How does a small helical protein grip a surface crowded with charge? Arginines, lysines and carboxylates are comfortable in water, and a binder has to repay them for any water it displaces. That is the problem posed by our target, a DUF2384 domain-containing protein from Xanthomonadales.

Here is the target: MTILAEPAVLRFLGVKGAPRARQRQPVPAPVITFGAVRALKERLQLDDSAASRLAGMPPRTYQRRKAADAELSAAEADATLRSARIVQQAIGVFGDQTRAVAWLKRASPLLGGVPLEMVSSDAGAKAVADELTRIHMGDYA

And here is our first working design, a 78-residue minibinder: MSRLDKLMEEVFEIAEKKGVSEEKLDEIDEKIMAYIDKIDALYNMPEGMDIDEFYEEVEKKKNEYVDKLEKELEELLQ

In silico complex, binder last:
Amino acid sequence: MTILAEPAVLRFLGVKGAPRARQRQPVPAPVITFGAVRALKERLQLDDSAASRLAGMPPRTYQRRKAADAELSAAEADATLRSARIVQQAIGVFGDQTRAVAWLKRASPLLGGVPLEMVSSDAGAKAVADELTRIHMGDYA
Amino acid sequence: MSRLDKLMEEVFEIAEKKGVSEEKLDEIDEKIMAYIDKIDALYNMPEGMDIDEFYEEVEKKKNEYVDKLEKELEELLQ
Repeated sequence: MTILAEPAVLRFLGVKGAPRARQRQPVPAPVITFGAVRALKERLQLDDSAASRLAGMPPRTYQRRKAADAELSAAEADATLRSARIVQQAIGVFGDQTRAVAWLKRASPLLGGVPLEMVSSDAGAKAVADELTRIHMGDYA
Repeated sequence: MSRLDKLMEEVFEIAEKKGVSEEKLDEIDEKIMAYIDKIDALYNMPEGMDIDEFYEEVEKKKNEYVDKLEKELEELLQ
């Protein structure tokens, strides 16, 4: 299965072989390893349970992938890239990573949950992305 | 490192050293995921609740779930 990712997302995760071009269009992702999950965890200041959820890894799988610095499955890579895309959107909306992370980690009355916990599903990811779009439009309206 | 992170890492290290069956490893996995689901559900904020009170309640209940998980994992490894 070919997974597409924006170059900025690949660079955010420290993926080796990520394009350095300024294009924003998705490209076929290189091989994604546990290093991408580690980068996500570190940049978002997550515990392992949150990182495993964002990467779509049951606990045992997470520990095994971590210990071996293993290649992710297609599903795990897709989940990790999707989570990183939402984080990049938030950084763009709030103007810096610290503010974006703070927003993602706090319960939102409007969303009815913690945005970062919601991005692990397609429906939750769409809800978070839509809310980020509303915040962005409010800044210019 | 959170208590939950420590439990996740240590339980599988102990289980592997003991050579437990694949079925036991599956039980451990399922137990941890069930408690993560319970903890995640705590963040469904009720209408009208003060956000500071909400987080205090979440923290208390999260600690209770982690206590229960720890006990249950110890029992699985006995």

Every structure and binding change you will meet is computed, not measured in the lab. Mutations are always in the binder, and each round is compared with the working design.

We begin with Ser2Lys/Asp5Asn. Ser2 grazes target Asp47, while Asp5, on helix 1, lies against target Asp47 and Asp48, hydrogen-bonding to the latter's backbone. Assuming the binder acquires both, the complex is predicted to be far less stable. No reliable pose emerges, so contacts cannot tell us why.

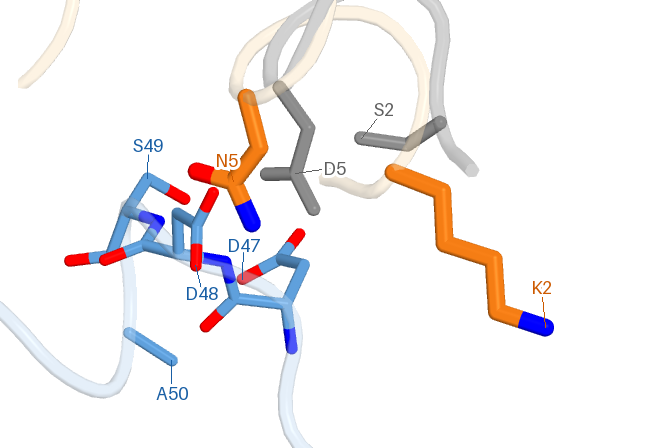
Ser2Lys/Asp5Asn laid onto the earlier pose near target Asp47 and Asp48, with old side chains gray, new ones orange and target residues blue. Each close-up shows one of several predicted models, with close polar atoms joined by dashes; the text goes by what most predictions agree on, which may be fewer bonds.

Next we try Ile32Phe, where helix 2 rests on target Pro59; modelled binding drops. The ring still meets that proline, so perhaps its bulk fits these surroundings less well.

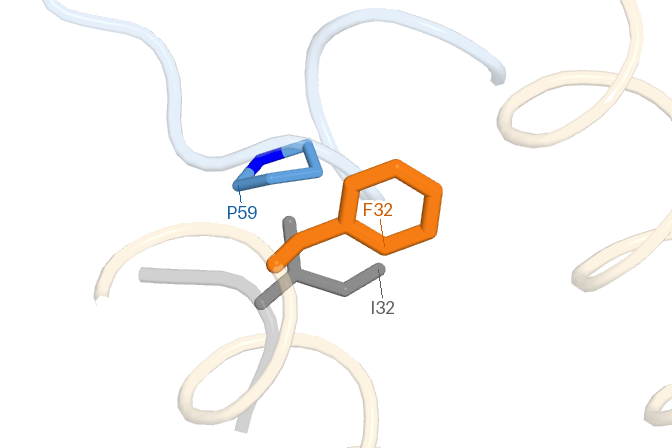
Ile32Phe beside target Pro59.

Round three brings Phe12Ile/Ile36Gly/Lys38Ile/Asp40Lys. Phe12 covers target Pro59 and Arg60, Ile36 meets target Ser49, Lys38 has no lasting partner, and Asp40 pairs with target Arg53. The predicted effect on the binder's hold: looser. Ile12 keeps its neighbours, Gly36 only skims Arg53, and Lys40 trades the salt bridge for a hydrogen bond to target Ser120. Reduced packing may contribute.

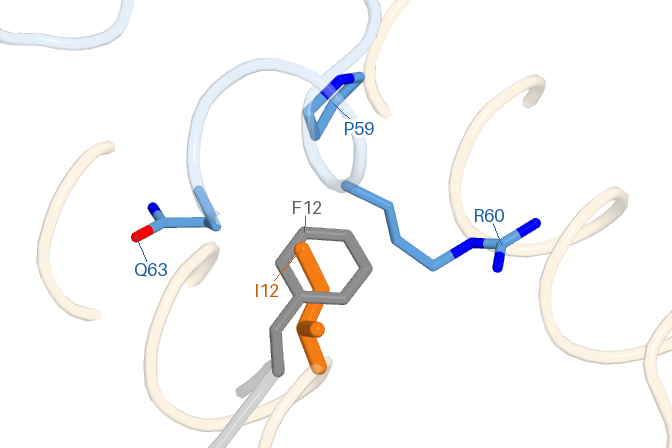
Phe12Ile with target Pro59, Arg60 and Gln63.

Asp37Lys reverses a helix 2 charge that brushes target Arg53. Carrying it, the binder is expected to attach less firmly. The lysine finds no steady partner, and the arginine may repel it.

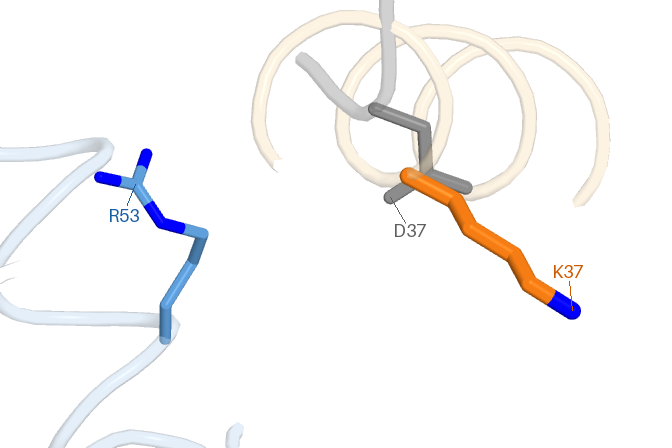
Asp37Lys near target Arg53.

Now consider Leu25Phe/Tyr43Gly, at opposite ends of helix 2. Leu25 leans on target Arg60, and Tyr43 on target Val114 and Glu117. Binding is expected to increase, and this becomes the working design. The pose shifts: Phe25 stays on Arg60, Gly43 hydrogen-bonds backbone to backbone with target Ala107, and binder Asp5 and Glu16 gain salt bridges to target Lys41 and Arg60, respectively. Removing the tyrosine plausibly lets the backbones approach, though either mutation could be responsible.

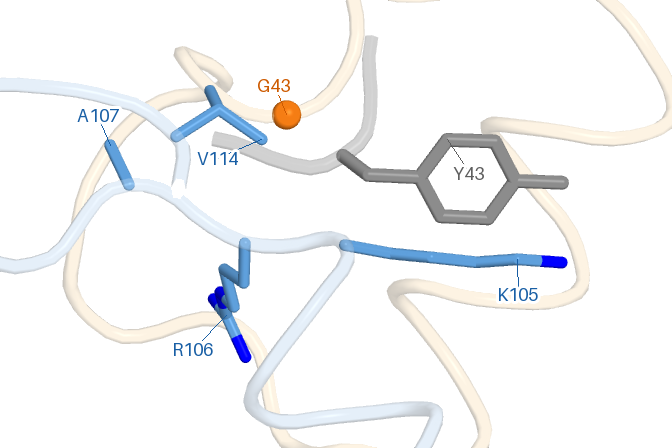
Tyr43Gly near target Ala107 and Val114, with the old binder laid onto the new pose.

Asp40Phe replaces a carboxylate that pairs with target Arg53 but also sits against negatively charged target Glu117. With this mutation, the complex is predicted to be more stable, and we carry it forward. The ring contacts target Ala50, Arg53, Leu116 and Glu117. Covering their hydrocarbon portions and relieving repulsion apparently outweighs the salt bridge.

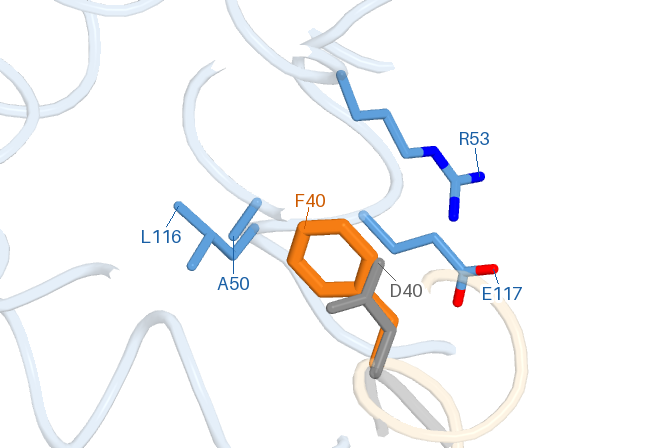
Asp40Phe among target Ala50, Arg53, Leu116 and Glu117.

In Asp29Phe/Gly48Tyr, Asp29 touches target Pro59 and hydrogen-bonds to the backbone of target Arg60, while the binder's loop residue Gly48 grazes target Arg106. We try the pair; modelled binding drops steeply. There is no trustworthy pose, so a lost hydrogen bond or a strained loop remains a guess.

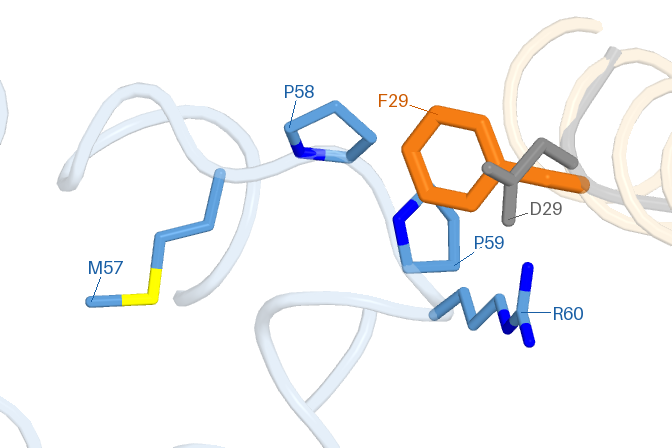
Asp29Phe laid onto the earlier pose beside target Pro59 and Arg60.

Round eight is Phe25Glu/Glu47Asp. Phe25 lies along target Arg60, and binder Glu47 just reaches target Arg106. The computed hold: far looser. Glu25 forms a salt bridge with Arg60, but the pose shifts and the bridges from binder Asp5 and Glu16 disappear. This side of the arginine may prefer a flat ring to a countercharge.

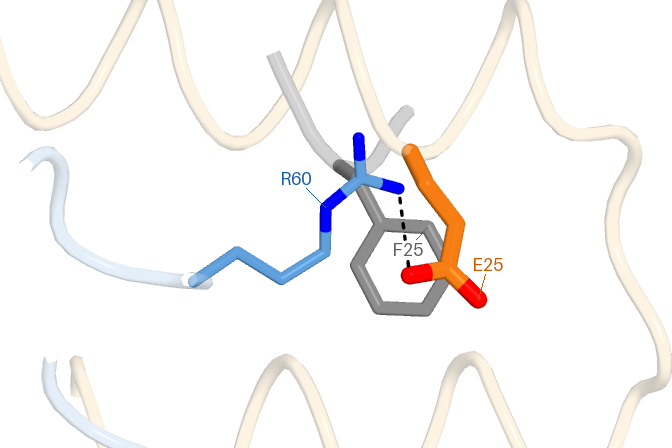
Phe25Glu beside target Arg60.

Glu75Lys changes a helix 3 residue with no regular target contact. Carrying it, the binder is predicted to attach about as firmly, so we keep the glutamate. The lysine also stays out of contact, which probably explains the indifference.

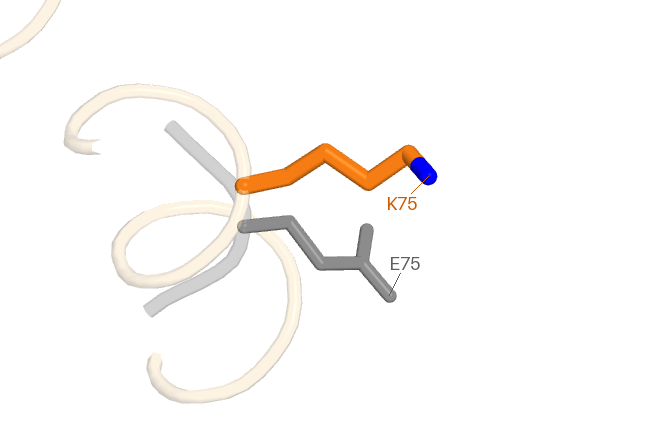
Glu75Lys, with no target residue close enough to draw.

Consider Met8Gln/Asp37Glu. Met8 nestles among target Asp48, Ser49 and Pro59, and Asp37 by now forms a salt bridge with target Arg53. Binding is expected to decrease sharply. In a shifted pose, Gln8 hydrogen-bonds to Ser49 and Glu37 hardly reaches Arg53. A polar amide is likely a poor substitute for methionine's packing, although both mutations may matter.

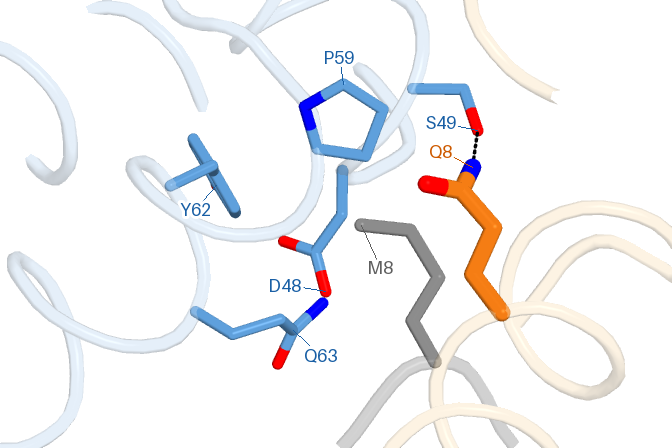
Met8Gln with target Asp48, Ser49 and Pro59.

Asp37Phe removes that same partner of target Arg53. Assuming the binder acquires it, the modelled complex is about as stable as before, and the working design stands. The ring makes no lasting contact, suggesting that this salt bridge adds little.

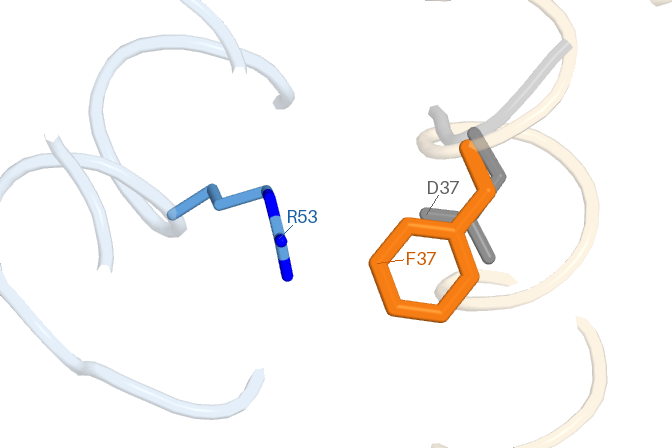
Asp37Phe near target Arg53.

We next try Phe25Leu/Gly43Asn, replacing the ring on target Arg60 and the glycine bonded to target Ala107; predicted binding falls a long way. Leu25 still touches Arg60, but Asn43 settles on target Val114 and Glu117, the pose moves, and binder Asp5 and Glu16 lose their salt bridges. This looks like round five undone.

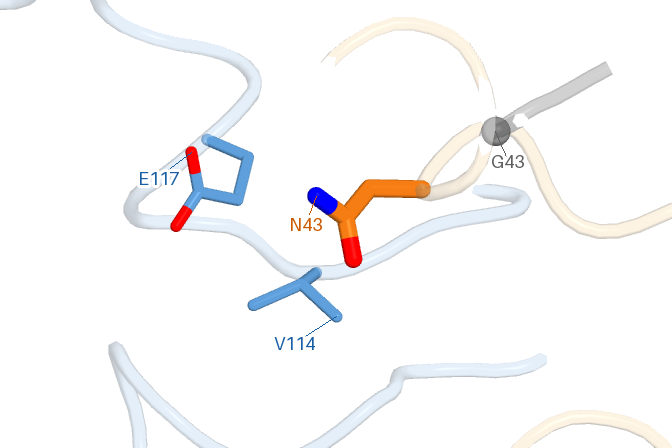
Gly43Asn near target Val114 and Glu117, with the old binder laid onto the new pose.

Round thirteen combines Met1Glu/Ile32Phe/Met33Ile/Phe54Trp. Met1 brushes target Lys66, Ile32 and Met33 meet target Pro59, and Phe54, on helix 3, rests on target Lys105 and Arg106. The predicted hold: tighter, so all four enter the working design. Glu1 pairs with Lys66, the other three keep their partners, and binder Tyr35 gains a hydrogen bond to target Asp47. Recall that Ile32Phe lost on its own. Its altered surroundings may now accommodate it, or its companions may offset a cost.

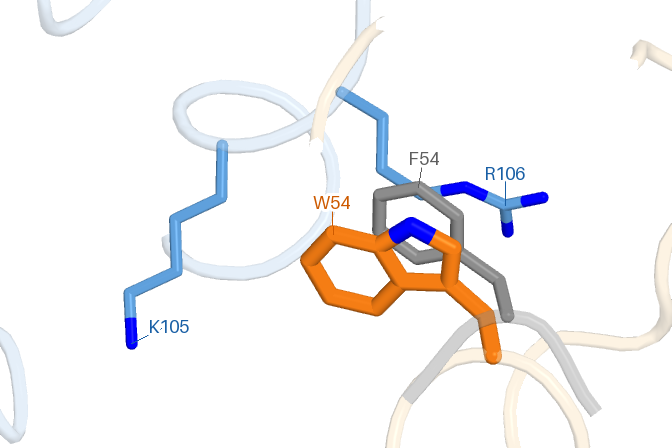
Phe54Trp against target Lys105 and Arg106.

Met8Pro alters a side chain now touching target Asp48, Ser49, Pro59, Tyr62 and Gln63. With proline there, the binder is expected to attach less firmly. Of those partners only Gln63 remains, probably because proline lacks the reach and can distort a helix.

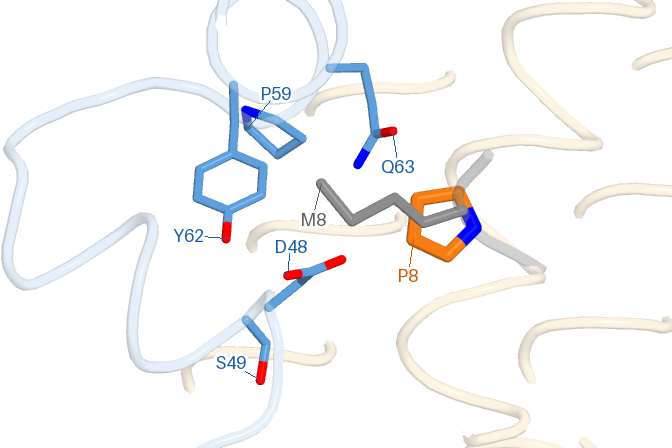
Met8Pro with target Asp48, Ser49, Pro59, Tyr62 and Gln63.

Take Asp29Ser/Gly43Tyr, at residues that hydrogen-bond to the target backbone at Arg60 and Ala107. Binding is expected to decrease relative to the working design. Both bonds go, though Ser29 still touches target Pro59 and Tyr43 meets target Lys105, Val114 and Leu116. The added packing seemingly cannot repay the loss.

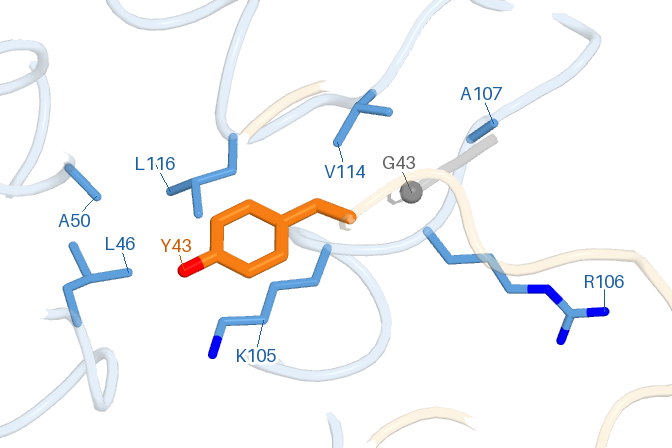
Gly43Tyr among target Lys105, Ala107, Val114 and Leu116.

In Leu4Phe/Asp5Glu, Leu4 lies against target Asp47 and Ser49, while Asp5 engages target Lys41 and the backbone of target Asp48. Given both mutations, the complex is predicted to be less stable. Glu5 preserves those interactions, but Phe4 loses contact with Asp47, and binder Tyr35 loses its hydrogen bond there. Larger side chains may crowd this corner.

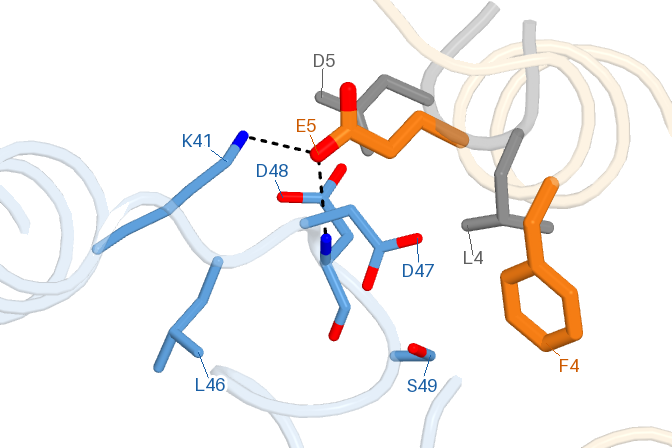
Leu4Phe/Asp5Glu near target Lys41, Asp47, Asp48 and Ser49.

The best design overall is therefore round thirteen's, predicted to bind far better than the start. It carries Met1Glu/Leu25Phe/Ile32Phe/Met33Ile/Asp40Phe/Tyr43Gly/Phe54Trp.

Here is its sequence: ESRLDKLMEEVFEIAEKKGVSEEKFDEIDEKFIAYIDKIFALGNMPEGMDIDEWYEEVEKKKNEYVDKLEKELEELLQ

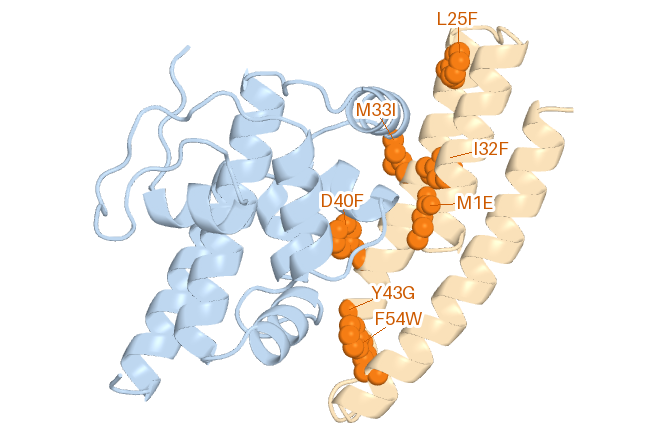
The final complex, with the target pale blue, the binder pale orange and side chains that differ from the start as orange spheres.

So what does this target want? The predictions favor nonpolar packing, even against charged residues. The clearest case is binder Phe40, between target Arg53, Leu116 and Glu117. Binder Met8, Phe12, Phe32 and Ile33 surround target Pro59, while Phe25 covers target Arg60 and Trp54 covers target Lys105 and Arg106, though most of these are supported only by grouped mutations.

They also favor reaching the target's backbone, with glycine at binder position 43 and aspartates at 5 and 29, and placing carboxylates near target Lys41, Arg60 and Lys66. On the binder, they discourage proline at 8 and lysine at 37 and, less certainly, a polar residue at 8, a charge at 25, extra bulk at 4 and 5, or a side chain at 43. Here, an extra salt bridge is no guarantee of better predicted binding.